How do you grip a protein surface that is both greasy and charged? On this target, a DUF2442 domain-containing protein from an unclassified Lacihabitans, aromatic and aliphatic side chains lie among polar ones and charges of both signs. A binder has to cover the first kind without stranding the others.

The target sequence: MLKINKIINIEPFQITGIFNDGQIKKLDIFPIIQNHIHHKGVKNLLNESVFNNAQLGVFGEIFWSKIVESNDNHLMDYDISPEYFYNNGENVDS

Our starting binder, a 114-residue nanobody: QVQLVESGGGLVQAGGSLRLSCAASGSVASDAVTGWYRQAPGKQRELVAAITSSGVPLYADSVKGRFTLSRDNAKNTVYLQMNSLKPEDTAVYYCNVLGDDDYWGQGTQVTVSS

The two are predicted to dock like this:
Amino acid sequence: MLKINKIINIEPFQITGIFNDGQIKKLDIFPIIQNHIHHKGVKNLLNESVFNNAQLGVFGEIFWSKIVESNDNHLMDYDISPEYFYNNGENVDS
Amino acid sequence: QVQLVESGGGLVQAGGSLRLSCAASGSVASDAVTGWYRQAPGKQRELVAAITSSGVPLYADSVKGRFTLSRDNAKNTVYLQMNSLKPEDTAVYYCNVLGDDDYWGQGTQVTVSS
């Protein structure tokens, strides 16, 4: 199972993570925010204090707690799958 | 409760330039992010550029190298300098402060003729 083992850097608006296969990837989050800008709350990720609260989930995903709204006005987490991160991140050599 | 007023749009030939202005009336939160959006007919509004309160500019790939954000703190205004304009840039342009989803201005029309 592909998963992020550790977040090693968060800077606006990029996240660097080390994967369970030892690879280090850096992902630019801005294109993701652009593509989902219509979802209420997603643009809050452009707030640096919100962005910097990115967390590692139990399934090896990156998530932000309770920043998007459902159609019922309930707050939901926003997450990025480890597969997406791996496939769209840039390799970072040590 | 910030009102943002867009201006500076117009009709230009391809390859031309325009500078859009986003003037704020009222107080803006210290961590506010100002975004520029555009909406072409029949399309969804898209975020094309944003500048954070710390001054970090972000650009969509479609406008990188052609559009430049700047801020004039004395005038409480954010500018979008648009160079090398293409017909694909034709849209109504809006600015908005992050977290103020309910307040969109009239926008400013940019039309780029071939």

Residues are numbered sequentially along each chain, not by an antibody scheme. All structures and binding effects here are computed estimates that would need confirming by experiment. Each trial mutates the best binder so far, which we call the template.

## Trial 1: V97T/D101T

Both mutations put threonine into the binder's CDR3 loop. The starting design has no reliable pose, so neither Val97 nor Asp101 has known partners. With V97T/D101T, the binder is predicted to end up binding worse. It still lacks a trustworthy pose, leaving no contacts to explain why.

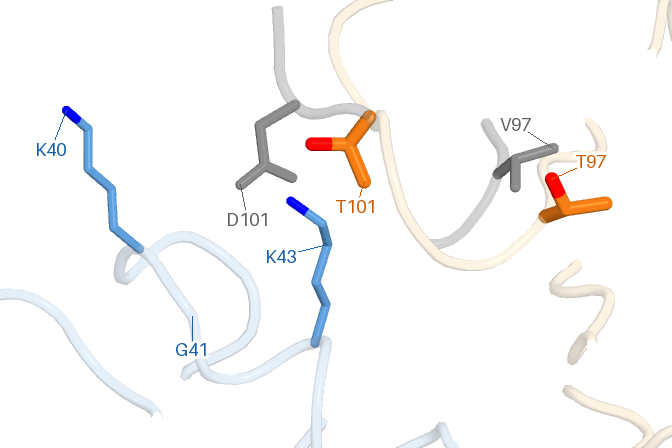
V97T/D101T near target Lys40, Gly41 and Lys43, with old side chains in gray, new ones in orange and target residues in blue. Each close-up shows one of several predicted models, with close polar atoms joined by dashes; a bond that most other predictions lack is treated as absent in the text.

## Trial 2: L58N

Leu58, in CDR2, likewise has no contacts we can assign. With L58N adopted, the target should be held more tightly, according to the prediction. A defined pose emerges, with Asn58 against the target's Phe13 and Phe30. Perhaps a more compact side chain fits better beside these rings. This becomes the template.

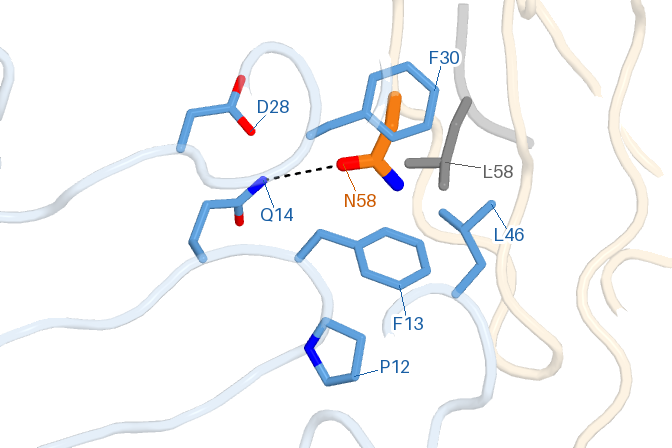
L58N with target Pro12, Phe13, Gln14, Asp28, Phe30 and Leu46.

## Trial 3: D100S

Asp100, in CDR3, makes no consistent contact with the target. D100S leaves the modelled binder neither appreciably tighter nor looser than the template. Ser100 just grazes the target's Lys43, whose salt bridge passes from binder Asp101 to Asp102. Trading one acid for another may simply break even. The template stands.

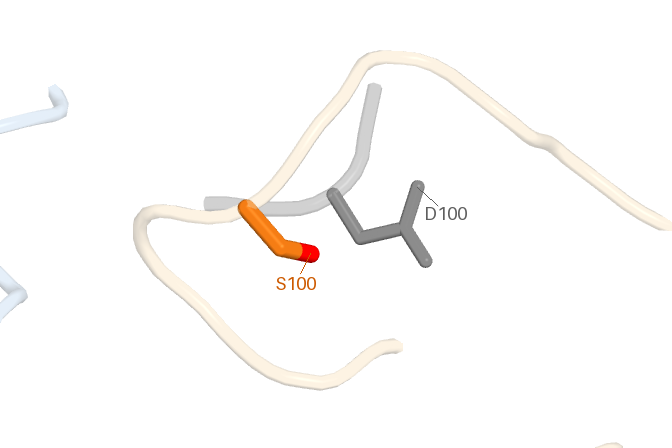
D100S, with no target residue near enough to draw.

## Trial 4: N58A/L98F

Asn58 rests on the target's Phe13 and Phe30, while Leu98 in CDR3 lies against its Leu46. The predicted verdict on N58A/L98F is a greatly improved binder, and our new template.

Ala58 keeps both aromatic partners, and Phe98 meets target Asn47. The hydrogen bond to target Glu48 shifts from binder Ser53 to Thr52. A methyl group plausibly suits the rings better than an amide, and phenylalanine offers a broad packing face, but we cannot divide the credit.

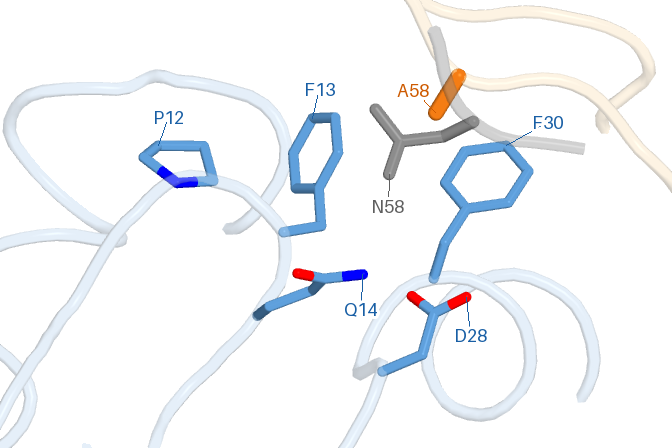
N58A with target Pro12, Phe13, Gln14, Asp28 and Phe30.

## Trial 5: A50G

Ala50, in CDR2, nestles against the target's Phe30 and Leu46. After A50G, the binder comes out with far worse computed binding. Gly50 only brushes Phe30, and binder Thr52 loses its hydrogen bond to Glu48. Removing the methyl probably leaves a gap in the hydrophobic packing and may loosen the backbone. We keep alanine.

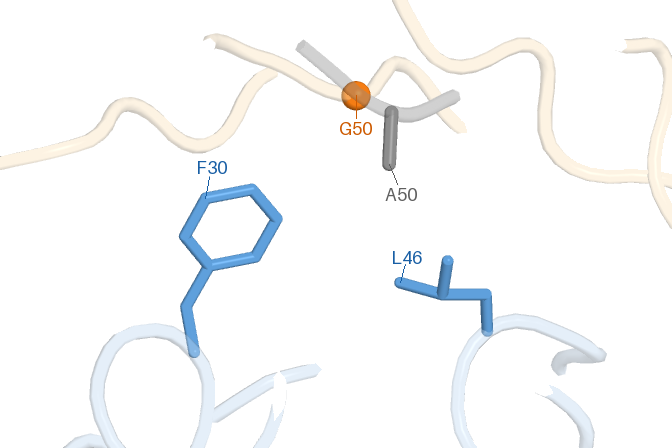
A50G with target Phe30 and Leu46.

## Trial 6: D100S

In the current template, Asp100 hydrogen-bonds through its backbone to the target's Lys43. If it becomes serine, the target is expected to be held far more tightly, so D100S is carried forward.

Ser100 has no lasting contact, but binder Asp102 gains a salt bridge to Lys43, while some packing by Leu47, Ala50 and Phe98 drops away. The benefit looks indirect: the loop may settle so as to present Asp102. The same mutation was neutral in trial 3, where one salt bridge merely replaced another, so context matters.

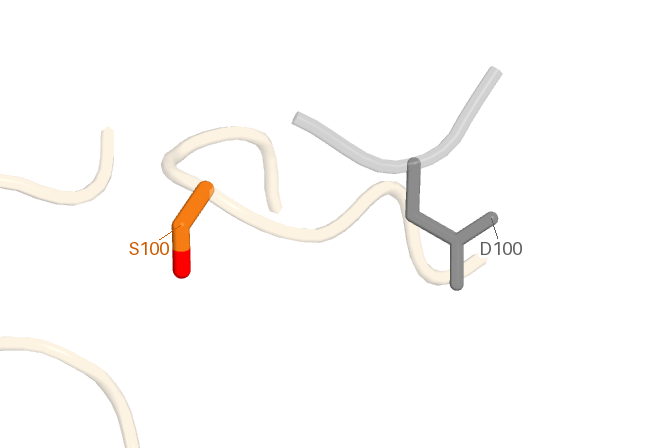
D100S, with the old binder laid onto the new pose and no target residue near enough to draw.

## Trial 7: S53I/F98N

Ser53 in CDR2 hydrogen-bonds to the target's Glu48, and Phe98 now lies against its Lys43 and Asn44. S53I/F98N likely makes a looser binder than the template, by the computed estimate.

Ile53 hardly reaches Glu48. Asn98 still touches Lys43 and hydrogen-bonds to Asn44, but binder Asn96 loses its bond to Lys43. The missing hydroxyl, the missing ring or both could be responsible. Neither mutation is kept.

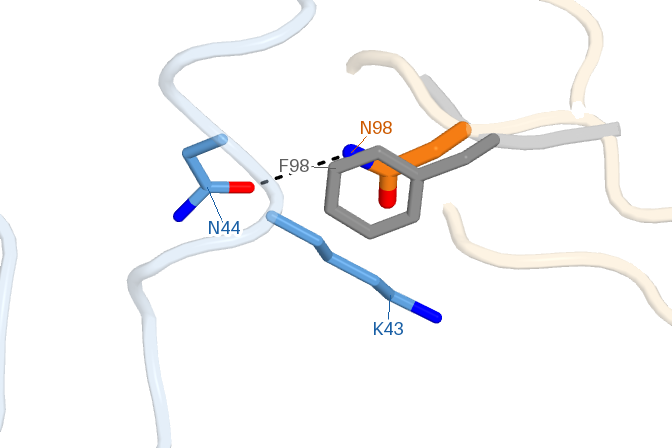
F98N with target Lys43 and Asn44.

## Trial 8: A58L

Ala58 sits against the target's Phe13 and Phe30, and A58L restores the original leucine. The prediction for this variant is an impaired binder. Leu58 touches the same rings, but the binder's framework Leu47 loses contact with target Gln34 and Leu46. Extra bulk may prop the surfaces apart, consistent with trial 2. Alanine stays.

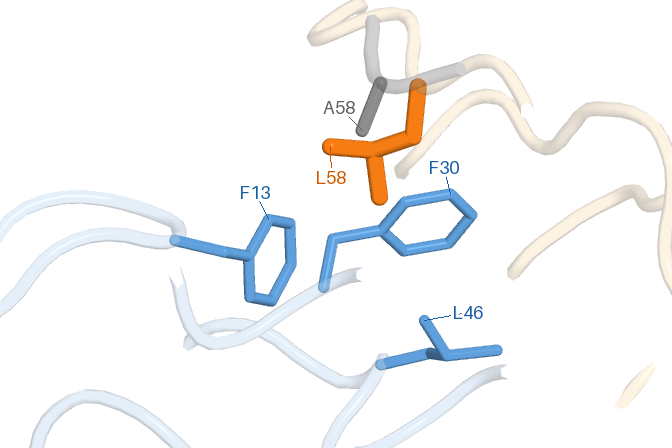
A58L with target Phe13, Phe30 and Leu46.

## Trial 9: N96D

Asn96, in CDR3, hydrogen-bonds to the target's Lys43. With N96D, the binder ends up binding worse in the model and is set aside.

Asp96 does form a salt bridge to Lys43, but binder Phe98 leaves that lysine, Val33 leaves target Leu46, and Asp31 loses its backbone bond to target Asn47. Packing gained elsewhere apparently fails to compensate. With Asp102 already serving Lys43, a second acid may add little while being costly to strip of water.

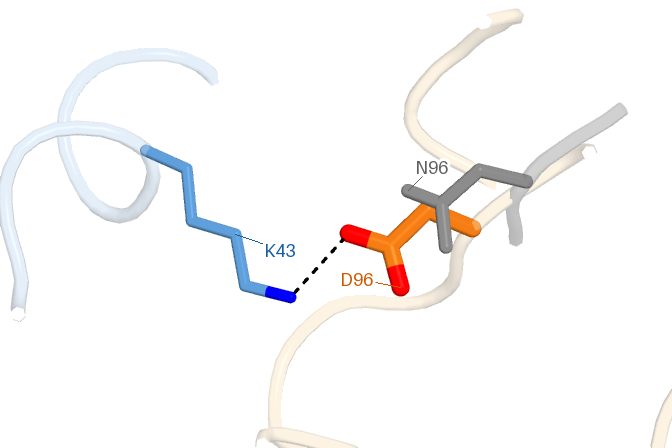
N96D with target Lys43.

## Trial 10: D102M

Asp102, in CDR3, forms a salt bridge with the target's Lys43. Were D102M adopted, the predicted hold on the target would be far weaker. Met102 lies against the lysine but cannot pair with its charge, and the hydrogen bonds from binder Asn96 and Asp31 also vanish. The salt bridge may steady more than its own corner, and we retain it.

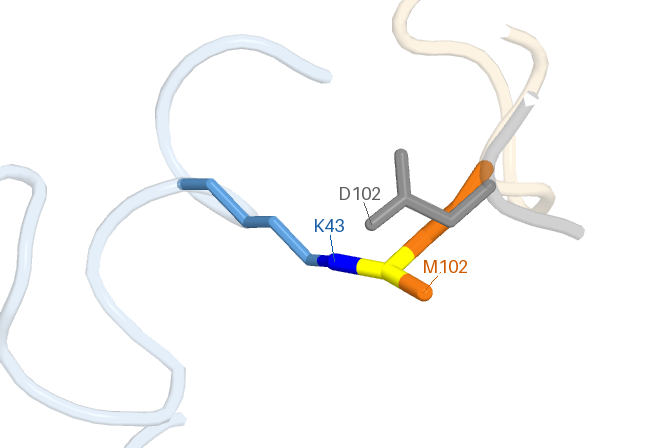
D102M with target Lys43.

## Trial 11: N96D/D102Y

Asn96 and Asp102 both engage the target's Lys43, by a hydrogen bond and a salt bridge respectively. N96D/D102Y is computed to make a far looser binder, so the template is unchanged.

Asp96 takes over the salt bridge, Tyr102 scarcely meets the lysine, and binder Tyr37 loses target Ile37. Although the two effects are entangled, an acid at 96 seems a poor substitute for one at 102.

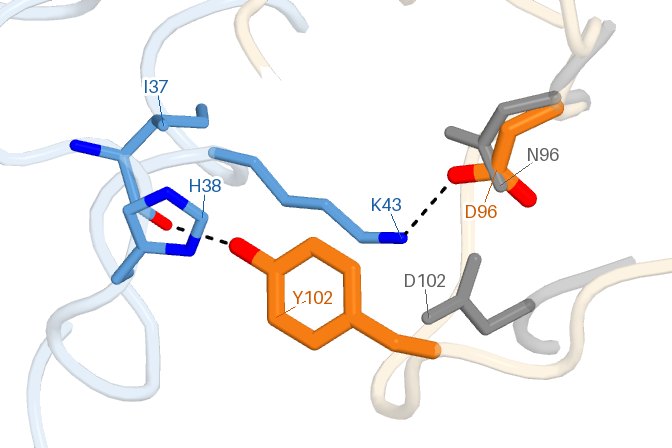
N96D/D102Y with target Ile37, His38 and Lys43, the old binder laid onto the new pose.

## Trial 12: D102I

Here Asp102, the salt-bridge partner of target Lys43, becomes branched and nonpolar. The modelled verdict is a severely impaired binder, which we discard. Ile102 finds no stable partner, and binder Asp31, Ser54 and Asn96 all lose hydrogen bonds. As with methionine, the missing negative charge is the likely cause.

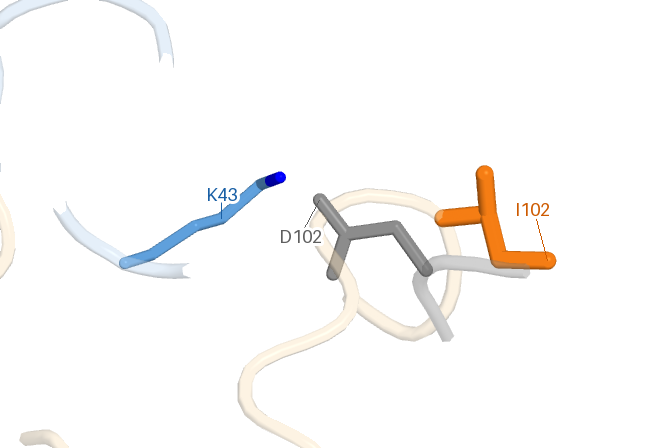
D102I with target Lys43.

## Trial 13: S53D

Ser53 offers a hydrogen bond to the target's Glu48. With S53D, the binder is predicted to bind about as well as before. Asp53 places a negative charge close to Glu48, so the contacts do not explain the tolerance. Water may screen the repulsion, and this particular hydrogen bond seems dispensable. With no gain, serine remains.

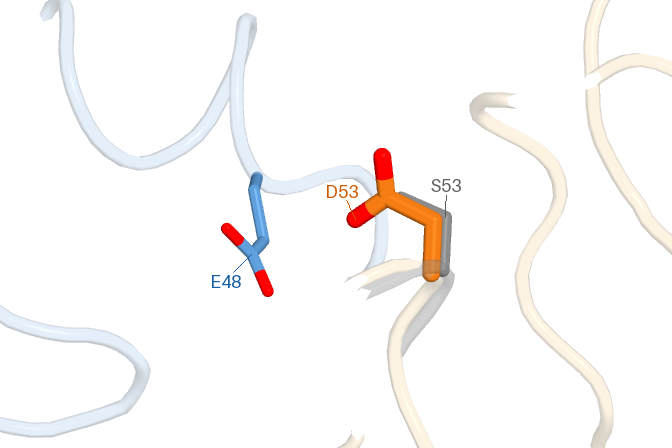
S53D with target Glu48.

## Trial 14: T52N/N96W

Thr52 in CDR2 touches the target's Phe13 and Glu48, and Asn96 bonds to its Lys43. Adopt T52N/N96W, and the target is expected to be held far more weakly.

Asn52 hydrogen-bonds to target Glu11 and the backbone of Pro12, while Trp96 lies on target Leu46. Binder Asp31, Val33 and Tyr37 lose their former partners. The new contacts may come at the price of a shifted fit, though neither mutation can be singled out. Both are dropped.

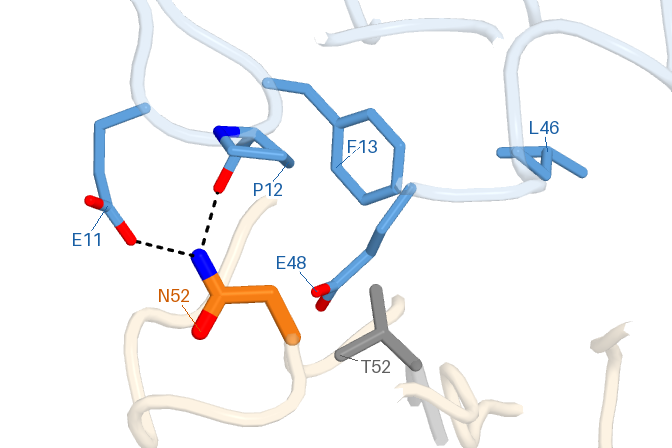
T52N with target Glu11, Pro12, Phe13, Leu46 and Glu48.

## Trial 15: D31T/S54A

Asp31 in CDR1 bonds through its backbone to the target's Asn47, while Ser54 in CDR2 bonds to Glu48 through both backbone and side chain. D31T/S54A gives a far looser predicted binder and is not kept.

Neither new residue holds a steady contact, and binder Ala58 and Asn96 lose Phe13 and Lys43 respectively. Alanine has no hydroxyl to offer Glu48, which is a plausible cause, but D31T may contribute too.

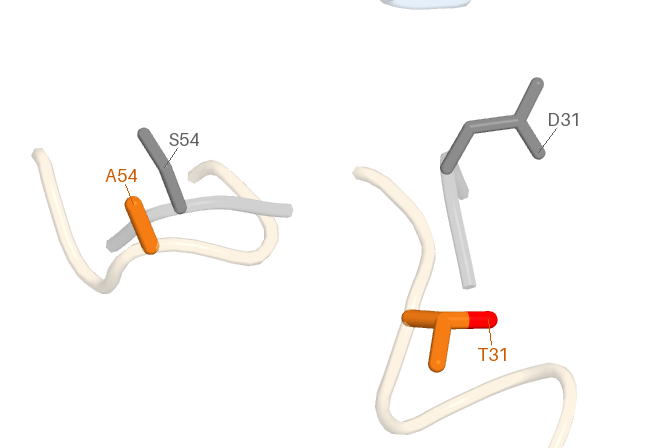
D31T/S54A, with the old binder laid onto the new pose and no target residue near enough to draw.

## Trial 16: N96S

N96S shortens Asn96, the hydrogen-bond partner of target Lys43. The computed verdict is an impaired binder, so asparagine stays. Ser96 makes no sustained contact, and binder Phe98 loses Asn44 while picking up Leu46. Serine is probably too short. Together with trial 9, this suggests that the position wants asparagine's reach without a charge.

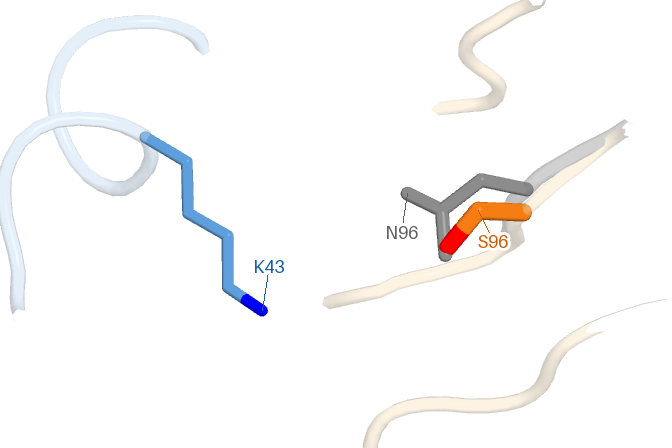
N96S with target Lys43.

## Trial 17: A58V/F98A

Ala58 contacts the target's Phe13 and Phe30, and Phe98 covers its Lys43 and Asn44. With A58V/F98A, the binder ends up with far worse predicted binding.

Val58 keeps both rings, but Ala98 only skims Lys43. Binder Leu47 loses packing on Gln34, and Asn96 loses its bond to Lys43. Crowding at 58 and lost surface at 98 could both contribute, and neither mutation is kept.

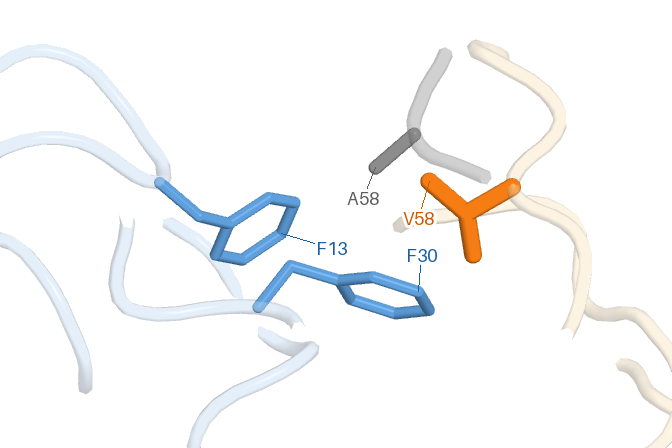
A58V with target Phe13 and Phe30.

## What this target wants

The best design is the template from trial 6, carrying L58A/L98F/D100S. It has a confidently modelled interface and is predicted to bind far better than the start.

Its sequence: QVQLVESGGGLVQAGGSLRLSCAASGSVASDAVTGWYRQAPGKQRELVAAITSSGVPAYADSVKGRFTLSRDNAKNTVYLQMNSLKPEDTAVYYCNVFGSDDYWGQGTQVTVSS

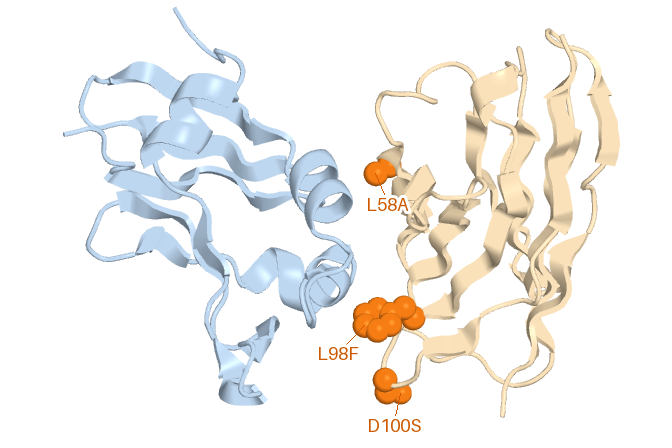
The final complex, with the target in pale blue, the binder in pale orange and side chains that differ from the start as orange spheres.

On the hydrophobic patch formed by target Phe13, Phe30 and Leu46, the predictions favor small nonpolar side chains: alanine at binder positions 50 and 58. Val33 and framework Tyr37 and Leu47 extend the packing, and framework Lys64 pairs with target Asp28, though none of these four was varied.

Around target Lys43, they favor an acid at 102, neutral asparagine at 96 and, in this background, serine at 100. Phenylalanine at 98 also appears useful, although it was never changed alone. The same caveat applies to Thr52 and Ser54, which meet target Glu48, and to Asp31, whose backbone bonds to target Asn47. Position 53 tolerates either serine or aspartate.

The predictions argue against glycine at 50, bulk at 58, an acid or a shorter side chain at 96, and above all giving up the negative charge at 102.